Mutations in a nanobody designed against Deinococcus L-rhamnose mutarotase

The starting design was a 122-residue nanobody that sat against L-rhamnose mutarotase from Deinococcus using all three complementarity-determining regions (CDRs). The structures and binding changes described here were predicted computationally, not measured.

Target sequence: MQRIASVIRLRPEHRDEYLRLHANPWPEVMATLRRVGVSNYSIFLHGDTLFSYLEFHGNSWEEAQAEIARDPKTREWWTHTDPCQEPVPGARPGEWWSTMTPVFLLE

Starting nanobody: QVQLQESGGGSVQAGGSLKLSCAASGRTFVFPAMGWFRQAPGQDREFVATIFLSGYTQYADSVKGRFTISRDNAKNTGYLQMNSLKPEDTAVYYCAATLKQFVSLDDDSAYWGQGTQVTVSS

Here is the predicted structure of the unmutated complex.
Amino acid sequence: MQRIASVIRLRPEHRDEYLRLHANPWPEVMATLRRVGVSNYSIFLHGDTLFSYLEFHGNSWEEAQAEIARDPKTREWWTHTDPCQEPVPGARPGEWWSTMTPVFLLE
Amino acid sequence: QVQLQESGGGSVQAGGSLKLSCAASGRTFVFPAMGWFRQAPGQDREFVATIFLSGYTQYADSVKGRFTISRDNAKNTGYLQMNSLKPEDTAVYYCAATLKQFVSLDDDSAYWGQGTQVTVSS
């Protein structure tokens, strides 16, 4: 099991739309996440920064991400959520969500 | 299954312009990110520009104000408009794309084209 935490900026002019979308998430998008082995997927907002946390129970997070992107409903979902977001300062080239370094774990 | 093909490279004098294209073929996807990298002889591959699905763009400092990245999702094609070209822009330009929102374009899992040569003479 892997713990994956990431950050992205929420564009302030799109805050209400982002929150509305996540109050009524699409069942097929959630089903795809469960199918590839994602659990405890949480998104937190502080200021203009979105923090996400998920637990991955599969064999390859790389392959799981590719499988998520193959789902047409997930791609359609992203056409609504991505305009609300932008990379954080210092993101690597092409990095939408920036992956965070874990620094402590108490099980 | 997905292939990227660059086009539009060539030779131009300093101050000139070129427009590169990157067409995706195979199973049709709308990529979360598309971008361009370049590599001059004897140097490491260098980031040039990224465009995300939202239209948000990133540019290397060395090309800001001179290059413009764009995409046409209906044609599954990305573009790089290169203006005010300098001899230091001479390189092989590679298109890259990813199906993933948590992976940078320079990751091993990204799709890459074969490259197109751009030569800028002084």

Numbering is sequential along each chain, and all mutations are in the nanobody. CDR1 lay against target R70 and W78, while CDR2 covered target P87 and the G94 to W96 loop. CDR3 made backbone hydrogen bonds with target P93 and W97 and a salt bridge with target R92. Each trial modified, and was compared with, the best design so far, called the working design.

Trial 1 introduced S54E in CDR2, where serine touched target D82 and P83. Predicted binding moved in neither direction, and the mutation was dropped. Glutamate placed a negative charge beside target D82, which lost its hydrogen bond to nanobody Q101, although neither change carried an evident cost.

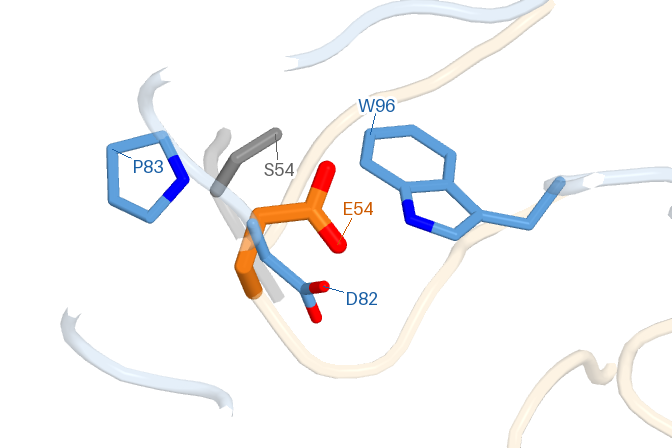
S54E is shown with the old side chain in gray, the new one in orange, and target D82, P83 and W96 in blue. The close-ups each come from a single predicted structure, whose polar contacts are dashed; the text follows the consensus of the predictions, so the two can differ.

Trial 2 made Q101R in CDR3. Glutamine had rested against target W78 and W96, hydrogen-bonding to D82 and the W97 backbone. The prediction was much better binding, and this became the working design. Arginine kept the tryptophan contacts, formed a salt bridge with target D82 and added backbone hydrogen bonds to target Q65 and W96. Its long, positively charged side chain probably suited a site with an acid beside aromatic rings.

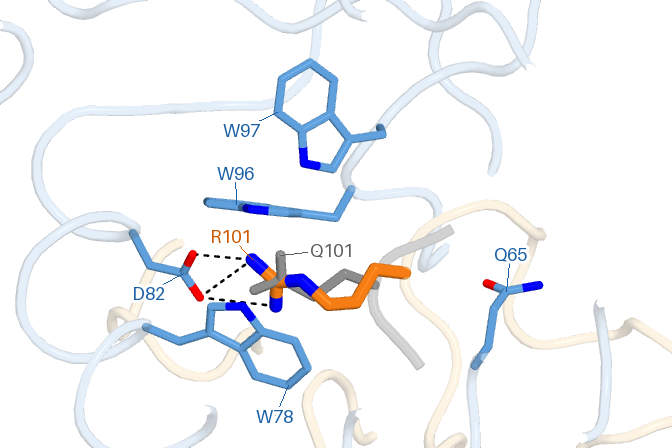
Q101R is shown with target Q65, W78, D82, W96 and W97.

Trial 3 combined Q58E/L99V/S104G. In CDR2, Q58 had hydrogen-bonded to the target G94 backbone; in CDR3, L99 touched target A66 and A69, and S104 touched target R92. The modelled complex was about equally stable, and the set was not kept. E58 and G104 only grazed the target, and V99 retained target A66. Small gains and losses may have cancelled.

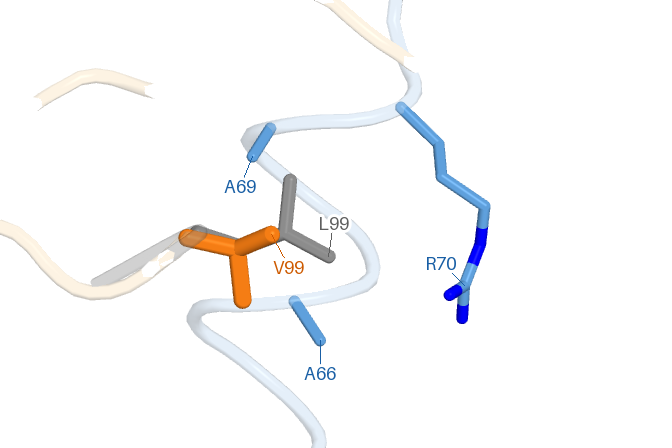
L99V is shown with target A66, A69 and R70.

Trial 4 evaluated F29S in CDR1, removing a ring that lay against target R70. The variant was predicted to bind about as strongly as the working design and was set aside. Serine touched target R75 instead, suggesting that the ring was dispensable.

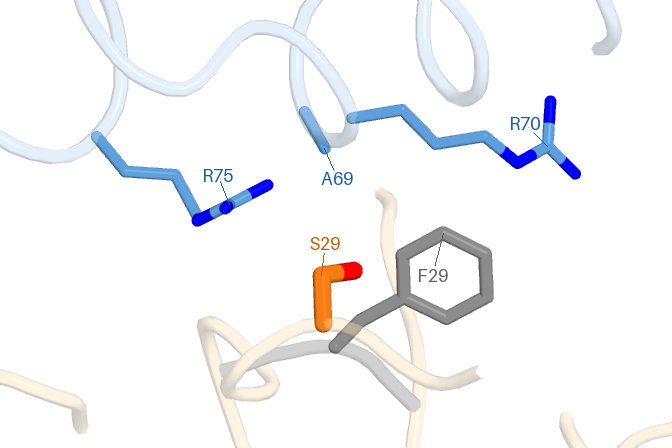
F29S is shown with target A69, R70 and R75.

Trial 5 made F52E in CDR2, where phenylalanine contacted target P87, G94, E95 and W96. The mutation was expected to weaken binding greatly and was discarded. Glutamate retained only target W96, and nanobody Q58 lost its hydrogen bond to target G94. A charged group was probably a poor substitute for a broad ring against proline and tryptophan.

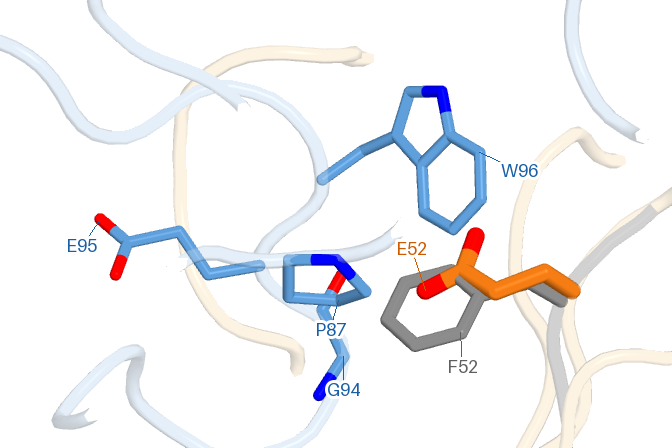
F52E is shown with target P87, G94, E95 and W96.

Trial 6 tested S104G alone, removing the side chain that touched target R92. This sequence was predicted to bind more tightly and became the working design. Glycine only brushed target R92 to E95, so contacts did not explain the gain. Extra backbone freedom may have helped, with the accompanying mutations masking it in trial 3.

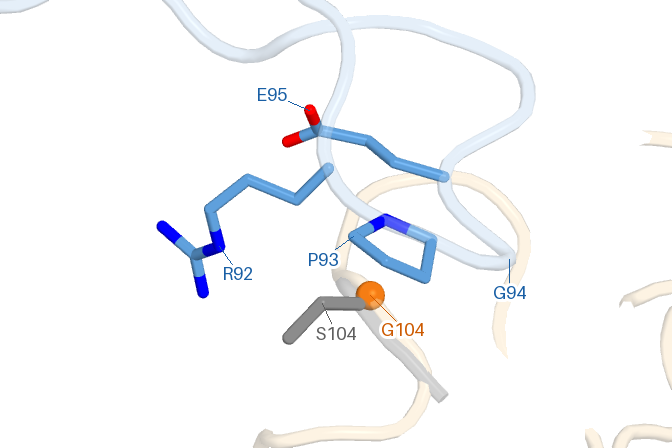
S104G is shown with target R92, P93, G94 and E95.

Trial 7 introduced P32Y in CDR1, where proline lightly touched target A69 and W78. Predicted binding declined, so proline stayed. Tyrosine hydrogen-bonded to target D82 and W96, but nanobody L99 lost contact with target A69, and nanobody F102 with target Q65. The large ring may have disturbed the seating of CDR3.

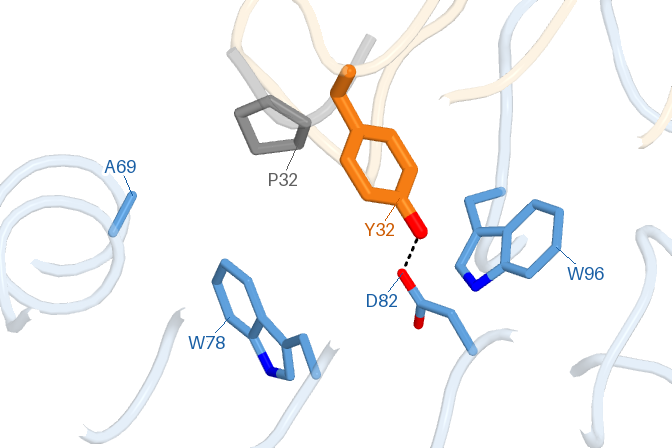
P32Y is shown with target A69, W78, D82 and W96.

Trial 8 made V103A in CDR3, shortening a side chain that skimmed target G94 and E95. The prediction was essentially no change, and valine was retained. Alanine also made only marginal contact, suggesting that valine contributed little packing.

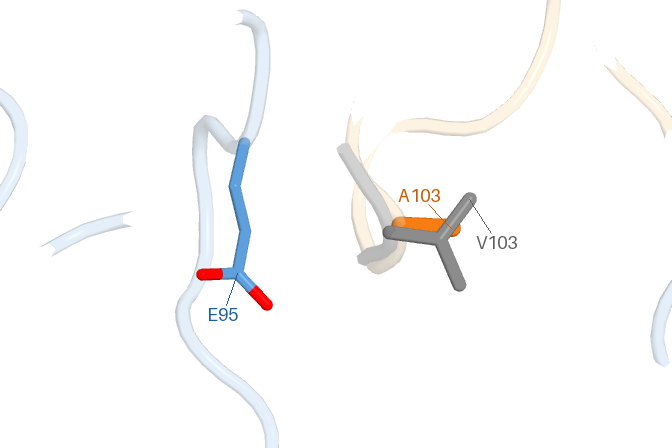
V103A is shown with target E95.

Trial 9 combined P32L/L53R/L99I, one mutation in each CDR. P32 had grazed target A69 and W78, L53 rested on target W78, and L99 touched target A66 and A69. Computed stability of the complex was about equal, and none was adopted. L32 met target W78, R53 hydrogen-bonded to the target R75 backbone, and I99 kept target A66. One leucine may have replaced the other against the tryptophan.

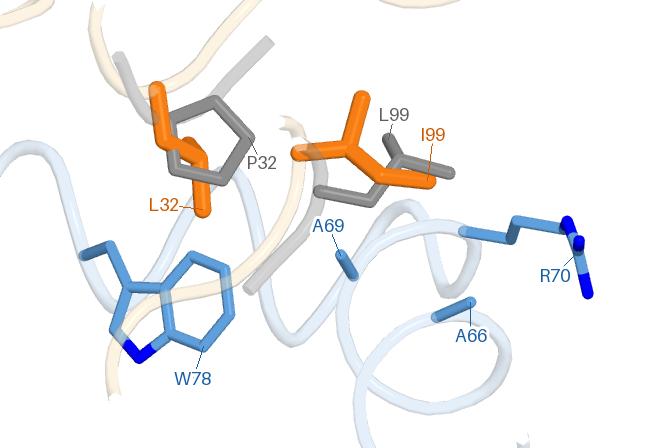
L99I and P32L are shown with target A66, A69, R70 and W78.

Trial 10 evaluated V30P/L99D/V103G. V30 in CDR1 had slight contact with target R75, L99 lay against target A66 and A69, and V103 skimmed target G94 and E95. The variant was predicted to bind more strongly than the working design and replaced it. P30 settled against target R75, D99 kept target A66, and G103 formed a backbone hydrogen bond with target W97. Nanobody F29 also gained target A69 and R75, and nanobody T50 hydrogen-bonded to target G94. The loops may have fitted more closely, but no single mutation could be credited.

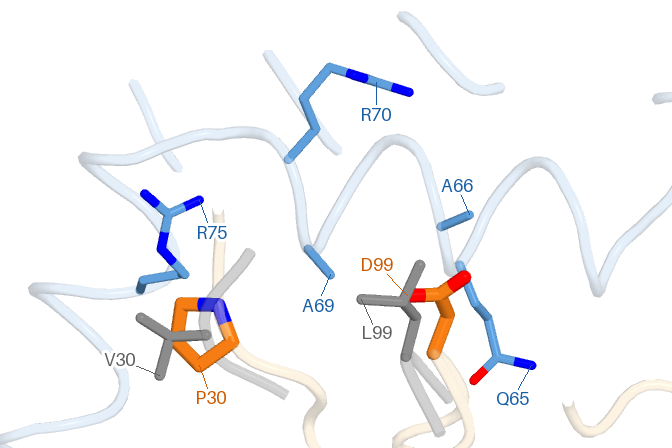
L99D and V30P are shown with target Q65, A66, A69, R70 and R75.

Trial 11 made S109R in CDR3, where serine touched target E62. The mutation was expected to leave binding about the same and was not kept. Arginine formed a salt bridge with target E62, whose benefit may have been offset by the cost of shedding water from both charges.

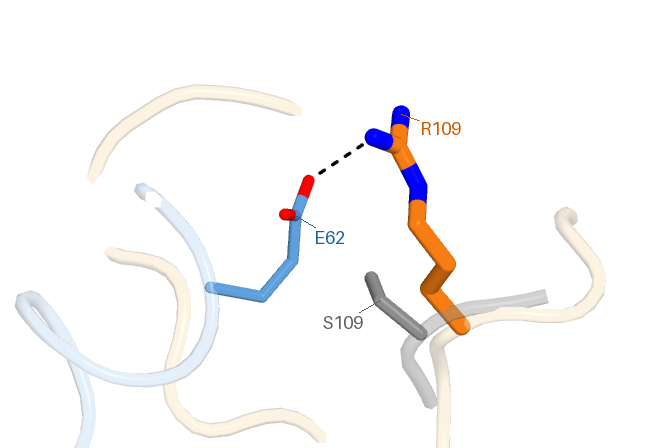
S109R is shown with target E62.

Trial 12 combined K100L/G104S/S109F in CDR3. K100 had touched target Q65, G104 brushed target P93 to E95, and S109 touched target E62. The sequence bound with similar predicted tightness and was set aside. L100 contacted target E62 and Q65, S104 made a backbone hydrogen bond to target R92, and F109 lay against target P93 and G94. Contacts lost by nanobody F29, P32 and T50 may have balanced these gains.

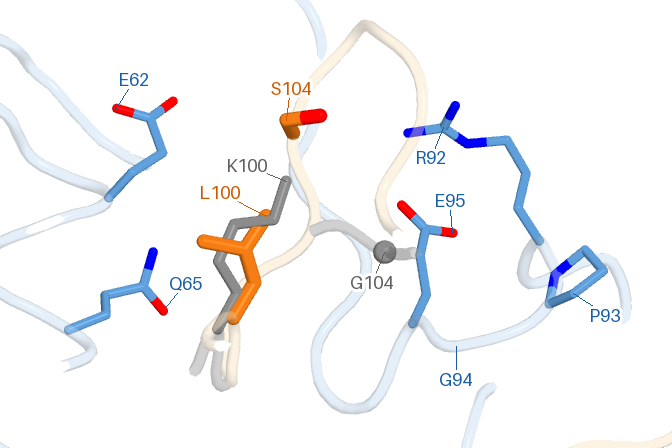
K100L and G104S are shown with target E62, Q65 and R92 to E95.

Trial 13 introduced S54N, at a serine that now touched target D82 and W96. Predicted binding held level, and serine stayed. Asparagine hydrogen-bonded to the target D82 backbone. Together with trial 1, this suggested that the position tolerated different polar residues.

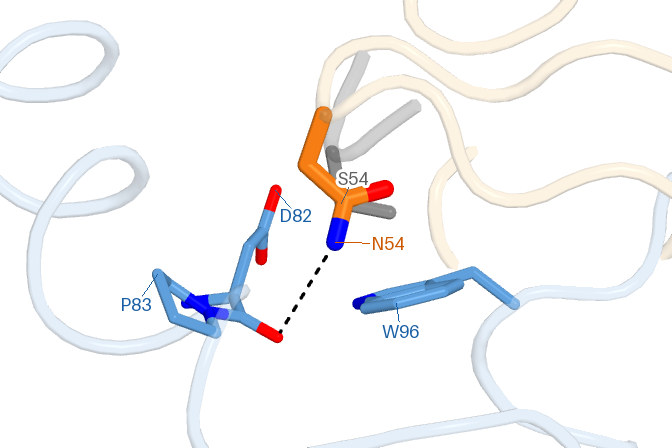
S54N is shown with target D82, P83 and W96.

Trial 14 made D99N/K100L/G104S, at residues that respectively touched target A66, touched target Q65 and grazed target P93 to E95. Little change in binding was predicted, and the working design stood. N99 kept target A66, L100 touched target E62 and Q65, and S104 hydrogen-bonded to target R92. The added contacts may have compensated for the loss of the bond between nanobody G103 and target W97.

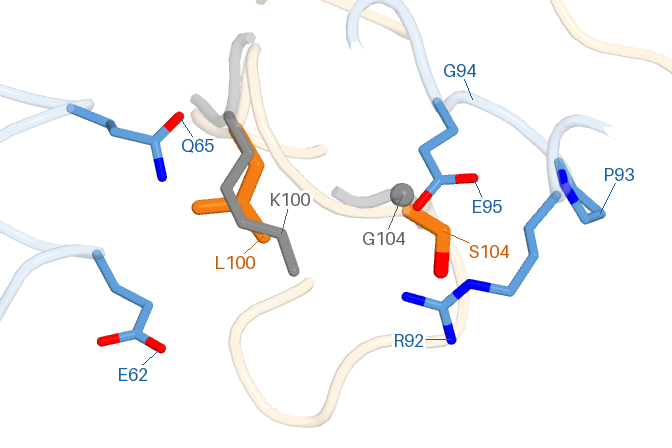
G104S and K100L are shown with target E62, Q65 and R92 to E95.

Trial 15 combined F29G/P32F/G104S. F29 had covered target A69, R70 and R75, P32 touched target A69, and G104 skimmed target P93 to E95. The modelled complex was less stable, and the set was discarded. G29 had no consistent contact, F32 met target W96, and S104 touched target R92 and hydrogen-bonded to the target P93 backbone. Nanobody P30, L53 and S54 lost contacts. An aromatic residue at position 32 may again have displaced its neighbours, although its effect was not isolated here.

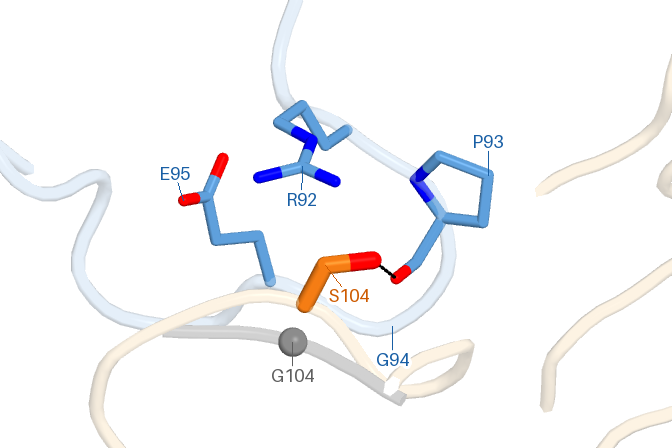
G104S is shown with target R92, P93, G94 and E95.

Trial 16 evaluated S54F/R101G/G103D. S54 had touched target D82 and W96, R101 paired with target D82 beside W78 and W96, and both R101 and G103 bonded to the target W97 backbone. The variant was predicted to bind far more weakly than the working design and was dropped. It could not be placed reliably on the target, so no new contacts could be assigned. Losing the arginine was a plausible cause, but the other mutations may have contributed.

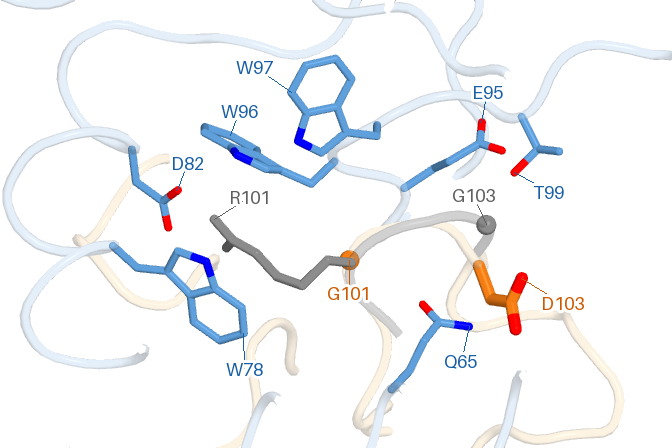
R101G and G103D are shown with target Q65, W78, D82, E95, W96, W97 and T99.

Trial 17 made D106N in CDR3, where aspartate formed a salt bridge with target R92. Binding was expected to remain about the same, and aspartate was retained. Asparagine lost the bridge and only brushed target P93, suggesting that this charge pair contributed little.

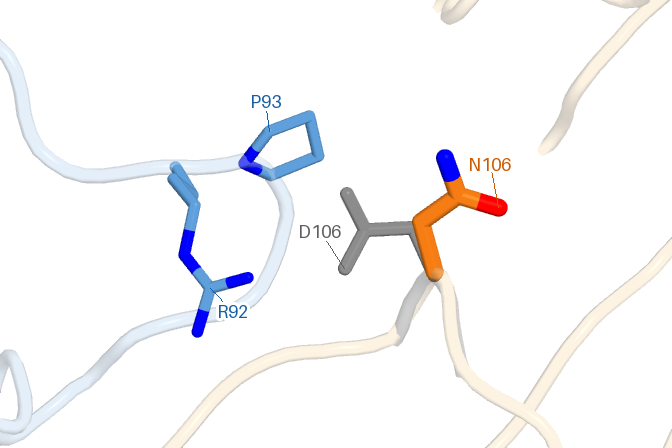
D106N is shown with target R92 and P93.

The best design overall came from trial 10 and carried V30P/L99D/Q101R/V103G/S104G. Its interface was modelled with confidence, and its predicted binding was far better than that of the starting design.

Final nanobody: QVQLQESGGGSVQAGGSLKLSCAASGRTFPFPAMGWFRQAPGQDREFVATIFLSGYTQYADSVKGRFTISRDNAKNTGYLQMNSLKPEDTAVYYCAATDKRFGGLDDDSAYWGQGTQVTVSS

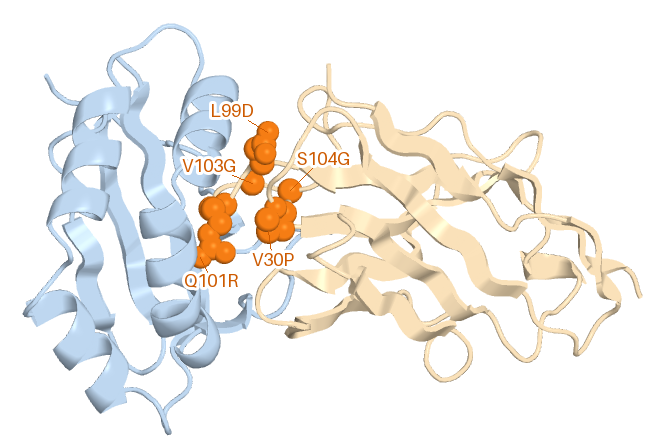
The final complex is shown with the target in pale blue, the nanobody in pale orange and the side chains that differ from the start as orange spheres.

The predictions favored an interface carried by nanobody positions 101 and 52: an arginine reaching target D82 between W78 and W96, and an aromatic ring against target P87 and G94 to W96. They also favored glycine at 104, although serine was tolerated in some combinations, and P30, D99 and G103 as a group. Nanobody positions 29, 54, 106 and 109 accepted polar substitutions, and adding a salt bridge to target E62 or removing one to target R92 made little difference. The changes to avoid were an acid at 52, a large aromatic residue at 32 and, probably, removal of the arginine at 101.